The target is a bacterial HEPN domain-containing protein. The binder, an antibody Fv, meets it at a mostly helical site that mixes hydrophobic, polar and charged side chains.

Target sequence: MNKNDLESLSAIRFNEAKCLLDNGFYHGAYYLCGYSVECALKACIAKTFQQHEFPNKKIVMDSYTHDLSQLLKIANLHQTLQNDLRSDSSLEINWTVVKDWSEQFRYENNISQAMAEQLRDAVGDQNSGVLKWVKAHW

Starting Fv: VH: EVQLVQSGAEVKKPGSSVKVSCKASGGTSKKYFISWVRQAPGQGLEWMGAILMSSGAANYAQKFQGRVTITADESTSTAYMELSSLRSEDTAVYYCARSLLYGYYLDYWGQGTLVTVSS VL: NFMLTQPHSVSESPGKTVTISCTRSSGDIRSNTVQWYQQRPGSAPTTVIYENNKRPSGVPDRFSGSIDSSSNSASLTISGLKTEDEADYYCQSRQSGPYYLIFGGGTKLTVL

The two are predicted to dock like this:
Amino acid sequence: MNKNDLESLSAIRFNEAKCLLDNGFYHGAYYLCGYSVECALKACIAKTFQQHEFPNKKIVMDSYTHDLSQLLKIANLHQTLQNDLRSDSSLEINWTVVKDWSEQFRYENNISQAMAEQLRDAVGDQNSGVLKWVKAHW
Amino acid sequence: EVQLVQSGAEVKKPGSSVKVSCKASGGTSKKYFISWVRQAPGQGLEWMGAILMSSGAANYAQKFQGRVTITADESTSTAYMELSSLRSEDTAVYYCARSLLYGYYLDYWGQGTLVTVSS
Amino acid sequence: NFMLTQPHSVSESPGKTVTISCTRSSGDIRSNTVQWYQQRPGSAPTTVIYENNKRPSGVPDRFSGSIDSSSNSASLTISGLKTEDEADYYCQSRQSGPYYLIFGGGTKLTVL
């Protein structure tokens, strides 16, 4: 799966998450919404391997994770995000919400409407959404 | 049992500033917002802004942008709201209230702080 | 930004049922959860309904919340009305996007 496939999959997962949310399927909406960011970060990682390099096995194995903070580091975007968080409080709130998806809640069986809506907004906000931020770096 | 305790009543002159504190205790969650909500005499509730205690990131209602500053000291679980360039219409009870990161309802409220602005 | 509109006052007799409406001016009422707060004179507000229809521990089941998409509104219903229910009631929602809370104008409930 190449960078372009991951970019397309990120958009597909987010649109599916919105549809599930609109129809009251909050667990599925929450799950797929976080996956959209995961796909976007993996597209950023895939960008780093495009130039005739033999992929490092450790980097490939480390990229097999649902930990969005780890994927951010592998993509060499951690410091860039930290710098941008200092100037955008809405992005900082949104990243806190998205980070929790990967750490605590992606396997939670009892996802409320409020939790799914909050993740949808944190991921997809047109001004300070995490997905917008990641797309600026892919 | 979560409790929010606010600083005491204040009397201020027009053009000055006020800083109200809100100390949270008794909770187990580390990820929560403190909102500031004011109520002028005989009026409804008006949201001013909120801060995510763990990060110090704050959002403000547009009406108060430029006059309100909300800050936090996570080590003491205390939020602060400072309102500048006070006018008589800023006379109100100022409440702090908590919401968990994944909830948008204000589950615990402080006792309120009366701020009176008089010439 | 949207507004939440409530009637200024409602009244009803003890033992009866009252409904307080909260109408959203733009966008769908279903897009964001609605909360309800009770404020007795001289006191801070307390939550009686969150996430449209859920009650915090200690709130009696005669308090209920509902959403009506056809009128683009939320409602607080109090059955078996008691004199201690006399208070101001506020609905609250959030705007989609950044963290931003919106309150209704409040409704004074009188129990005659």

Numbering is sequential along each chain. All structures and outcomes here are model predictions, untested by experiment. Each step mutates the current lead, initially the starting Fv, and only improvements carry forward.

## Step 1: heavy-chain K31

Q: Heavy-chain K31 forms a salt bridge with target D100. Should I expect K31->N to boost binding?

A: No, expect no real change. Asparagine only grazes target T96, but a new backbone hydrogen bond from light-chain S31 to target R120 may offset the lost bridge.

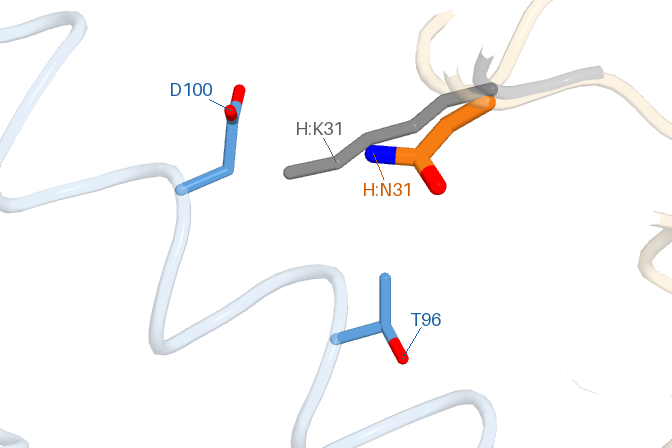
Heavy-chain K31->N near target T96 and D100, with the old side chain gray, the new one orange and target residues blue. Throughout, dashed lines are the polar contacts of just the one model drawn; the discussion ignores those that don't recur across predictions.

## Step 2: light-chain S31

Q: Light-chain S31 brushes target E117 and R120. If we make S31->N, do we lose affinity?

A: No, predicted affinity is kept. Asparagine makes the same faint contacts.

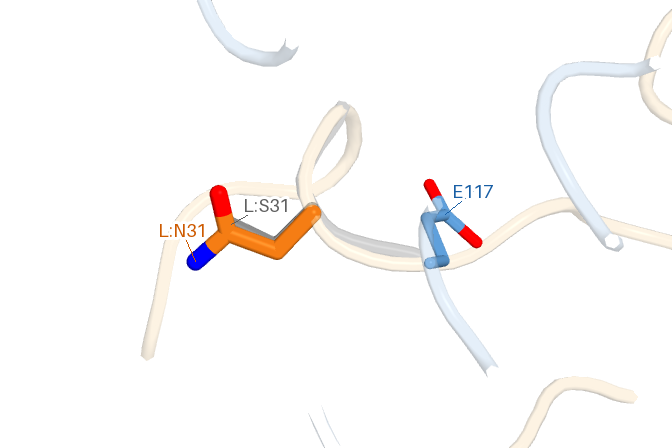
Light-chain S31->N near target E117.

## Step 3: light-chain P98

Q: Light-chain P98 lightly contacts target S90 and D125. True or false: P98->Y changes binding very little.

A: True, as modelled. Tyrosine only skims target S90, so its ring seems to add little.

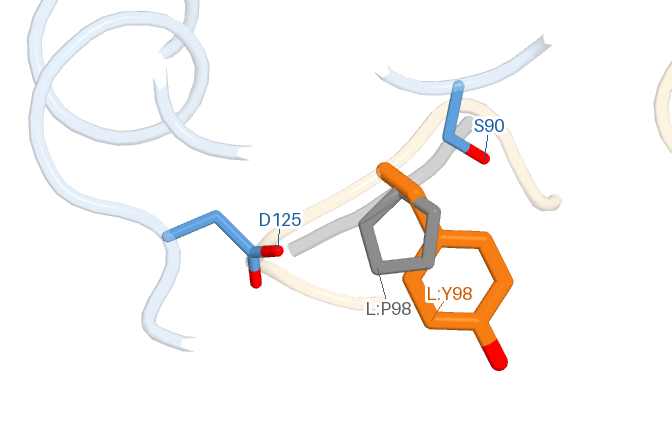
Light-chain P98->Y near target S90 and D125.

## Step 4: heavy-chain S55

Q: Heavy-chain S55 rests against target E92. What does S55->Y do to the strength of the complex?

A: Nothing notable is predicted. Tyrosine reaches target T96 and hydrogen-bonds to target K99, but heavy-chain Y102 loses contacts, perhaps cancelling the gains.

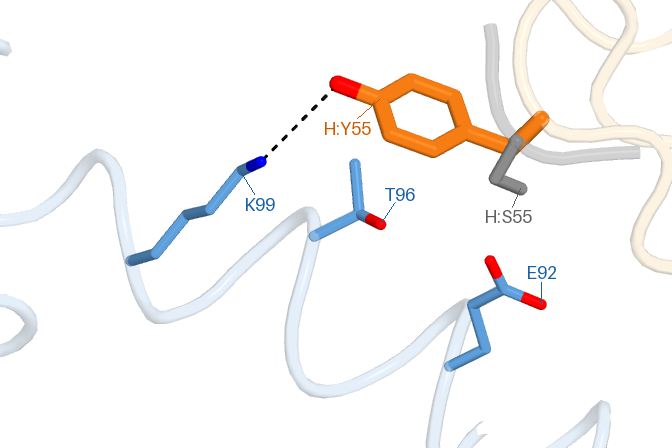
Heavy-chain S55->Y near target E92, T96 and K99.

## Step 5: light-chain E51

Q: Light-chain E51 sits against target A114. Would the E51->A variant outcompete the current lead?

A: No, it is expected to lose. Alanine appears too short to keep steady contact, and heavy-chain L101 and Y104 lose their packing against target T96 and Q118, respectively.

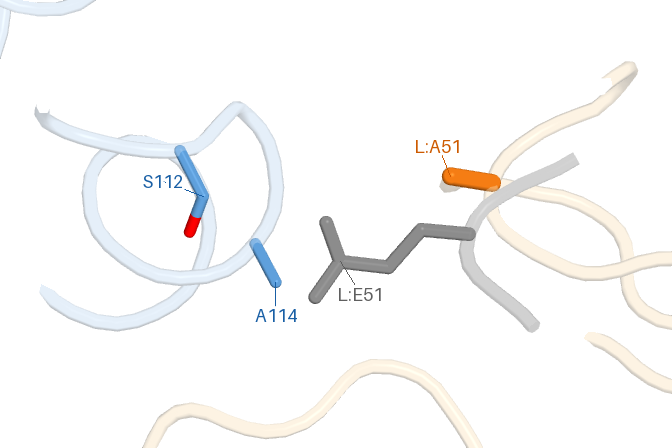
Light-chain E51->A near target S112 and A114.

## Step 6: heavy-chain Y102

Q: Heavy-chain Y102, in CDR-H3, contacts target V97, D100, F105, M115 and Q118, hydrogen-bonding to the first two. Which direction does affinity move with Y102->G?

A: Upward, in the prediction, making this the current lead. Glycine's backbone hydrogen-bonds to the target's M115 backbone and to target Q118. Removing the ring probably lets the loop settle against the helix, outweighing the lost packing.

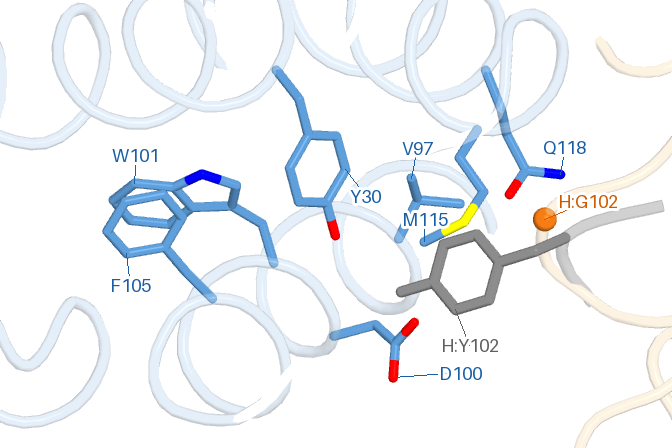
Heavy-chain Y102->G near target V97, D100, F105, M115 and Q118.

## Step 7: light-chain S31

Q: The light-chain S31 backbone now hydrogen-bonds to target R120. Should I expect S31->R to boost binding?

A: No, expect about the same. Arginine lies against target R120, where repulsion between like charges may cancel the added packing.

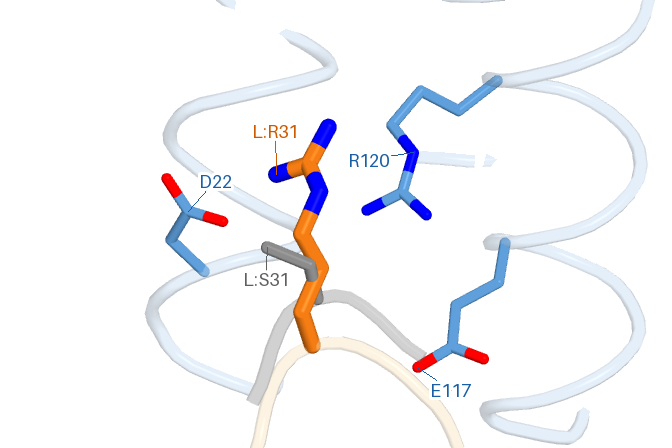
Light-chain S31->R near target D22, E117 and R120.

## Step 8: heavy-chain A57

Q: Heavy-chain A57, in CDR-H2, touches target S89, E92 and I93. If we make A57->I, do we lose affinity?

A: Yes, predicted affinity falls sharply. The complex cannot be placed reliably, so the new contacts are unknown. A branched side chain plausibly overfills the space alanine occupies.

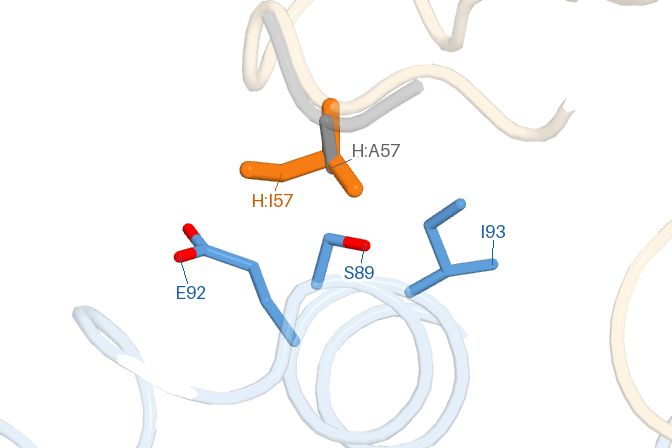
Heavy-chain A57->I with target S89, E92 and I93.

## Step 9: heavy-chain Y104 and light-chain S96

Q: Heavy-chain Y104 contacts target A114 and Q118, hydrogen-bonding to the latter's backbone, while light-chain S96 grazes target R120 and D121. True or false: Y104->N with S96->H changes binding very little.

A: True, by prediction. Asparagine keeps only faint contacts, while histidine leans on target D121. A loss and a gain may balance, but neither mutation is tested alone.

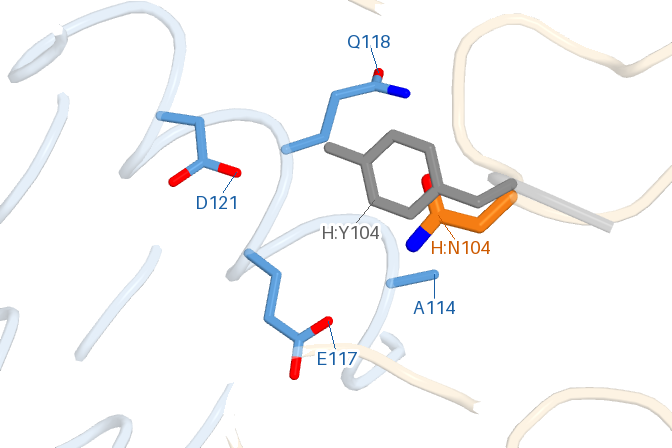
Heavy-chain Y104->N near target A114, E117 and Q118.

## Step 10: light-chain R30 and R94

Q: Light-chain R30 brushes target Q113 and E117, and light-chain R94 forms a salt bridge with target D121. What does R30->K with R94->Y do to the complex?

A: The pair strengthens it in the model, and both join the current lead. The lysine backbone hydrogen-bonds to target Q113, while tyrosine packs against and hydrogen-bonds to target E117. These gains apparently outweigh losing the bridge and some CDR-H2 contacts, though neither mutation can take sole credit.

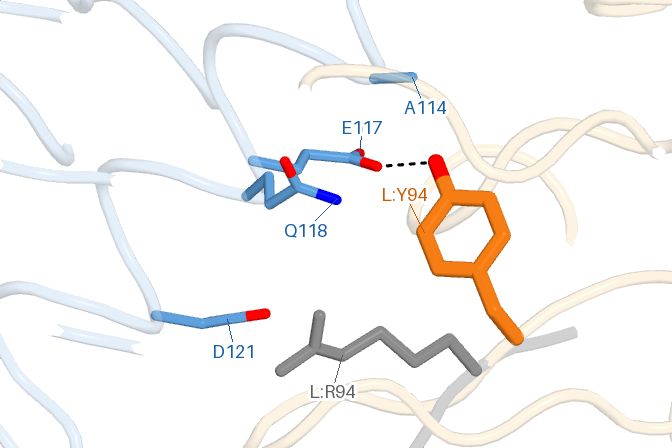
Light-chain R94->Y near target E117 and D121.

## Step 11: heavy-chain G103

Q: The heavy-chain G103 backbone hydrogen-bonds to target Q118. Would the G103->S variant outcompete the current lead?

A: Yes, it is predicted to, and it takes over. Serine keeps the same bond, so local contacts do not explain the gain. The effect may be indirect: light-chain S31, T33 and E51 gain hydrogen bonds, although light-chain K30 loses its own.

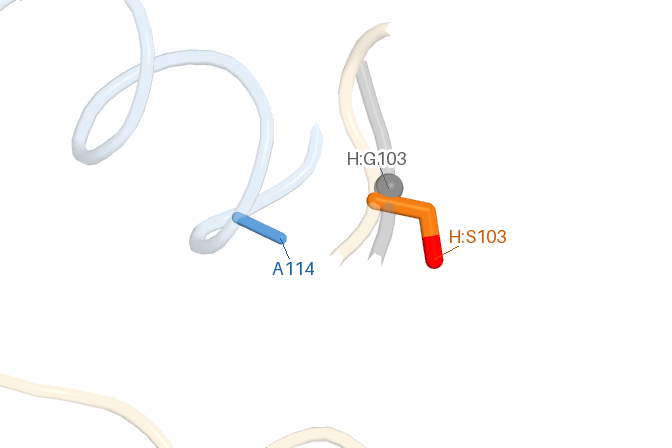
Heavy-chain G103->S near target A114.

## Step 12: light-chain S31

Q: Light-chain S31 holds target R120 through a backbone hydrogen bond. Which direction does affinity move with S31->H?

A: Computed affinity stays put. Histidine keeps that bond and adds another to target D22. The side chain here seems to matter little.

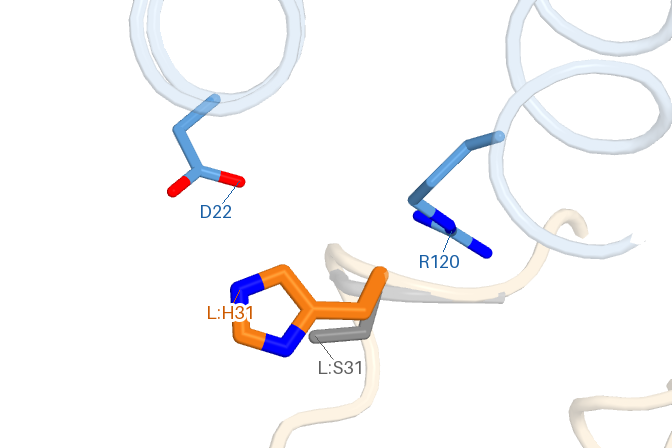
Light-chain S31->H near target D22 and R120.

## Step 13: heavy-chain S55

Q: Heavy-chain S55 still touches target E92. Should I expect S55->R to boost binding?

A: No, expect little change. Arginine forms a salt bridge with target E92, perhaps only repaying the cost of shedding water and immobilizing a long side chain.

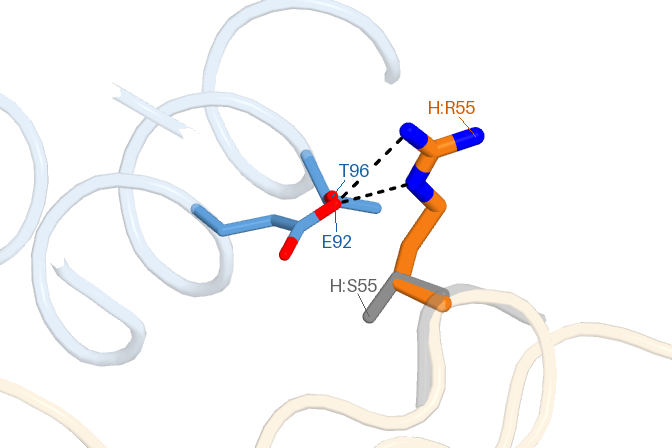
Heavy-chain S55->R near target E92 and T96.

## Step 14: heavy-chain G102

Q: The heavy-chain G102 backbone hydrogen-bonds to target M115 and Q118. If we make G102->Y, do we lose affinity?

A: Yes, modelled affinity drops steeply. Tyrosine hydrogen-bonds to target D100, but the backbone bond to target M115 disappears, as does the bond from heavy-chain S103 to target Q118. The ring likely disrupts the loop's close fit.

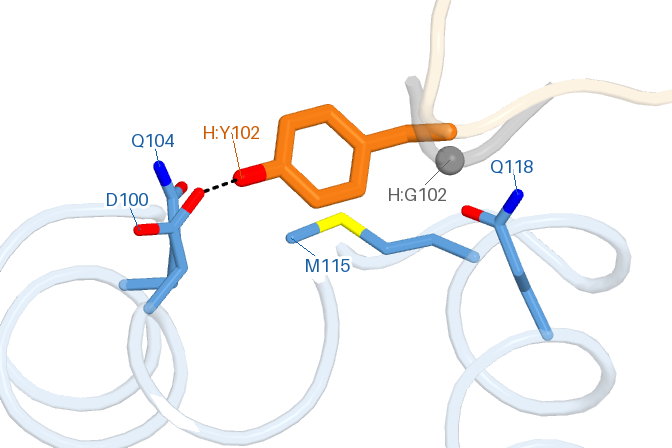
Heavy-chain G102->Y near target D100, M115 and Q118.

## Step 15: heavy-chain Y104

Q: Heavy-chain Y104 lies against target Q118. True or false: Y104->Q changes binding very little.

A: False; predicted binding deteriorates. Glutamine contacts target A114 instead, and heavy-chain S103 and light-chain E51 and Y94 lose hydrogen bonds. The ring may brace this network; in step 9, the accompanying mutation or the different lead could have masked its removal.

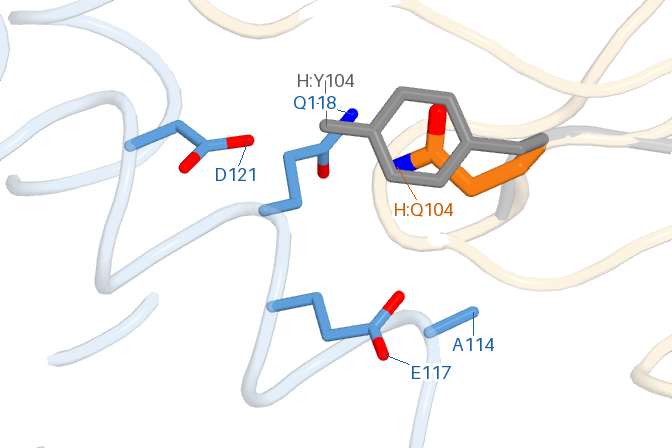
Heavy-chain Y104->Q near target A114 and Q118.

## Step 16: light-chain P98

Q: Light-chain P98 now rests on target S90 and I93. What does P98->S do to the strength of the complex?

A: Nothing notable, as computed. Serine hydrogen-bonds to the target's S90 backbone and to target N94, apparently an even trade for hydrophobic contact with target I93.

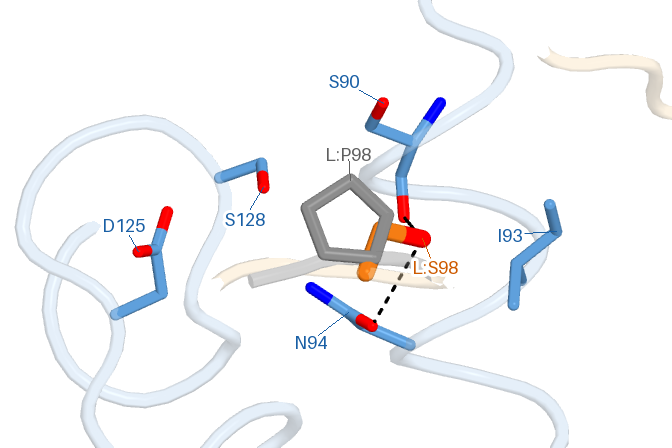
Light-chain P98->S near target S90, I93 and N94.

## The best design and its lessons

The best design is the lead from step 11, predicted to bind far better than the start. It carries heavy-chain Y102->G and G103->S with light-chain R30->K and R94->Y.

Final Fv: VH: EVQLVQSGAEVKKPGSSVKVSCKASGGTSKKYFISWVRQAPGQGLEWMGAILMSSGAANYAQKFQGRVTITADESTSTAYMELSSLRSEDTAVYYCARSLLGSYYLDYWGQGTLVTVSS VL: NFMLTQPHSVSESPGKTVTISCTRSSGDIKSNTVQWYQQRPGSAPTTVIYENNKRPSGVPDRFSGSIDSSSNSASLTISGLKTEDEADYYCQSYQSGPYYLIFGGGTKLTVL

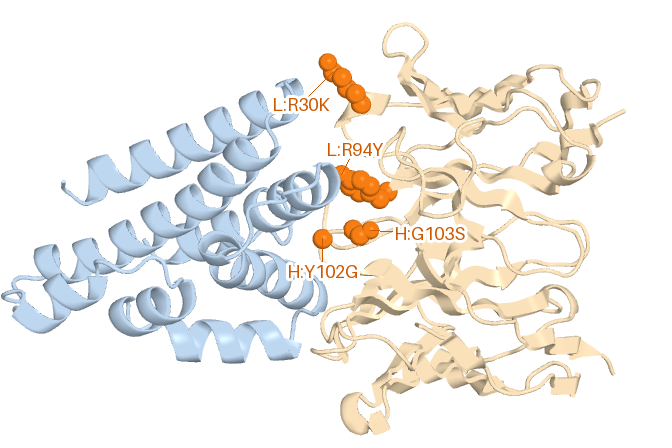
The final complex, with the target pale blue, the binder pale orange and side chains that differ from the start as orange spheres.

The predictions favor a CDR-H3 backbone that hydrogen-bonds to target M115 and Q118, with heavy-chain glycine at 102, serine at 103 and tyrosine at 104. On the light chain, they favor glutamate at 51 against target Q113 and A114, and lysine at 30 together with tyrosine at 94, which engages target E117 and R120. Beside target S89, E92 and I93, they favor a small alanine at heavy-chain 57.

They argue against bulk at heavy-chain 57 or 102, trimming light-chain E51 to alanine, and glutamine at heavy-chain 104. Heavy-chain 31 and 55 and light-chain 31 and 98 tolerate the substitutions tried, but extra hydrogen bonds or salt bridges there bring no predicted gain.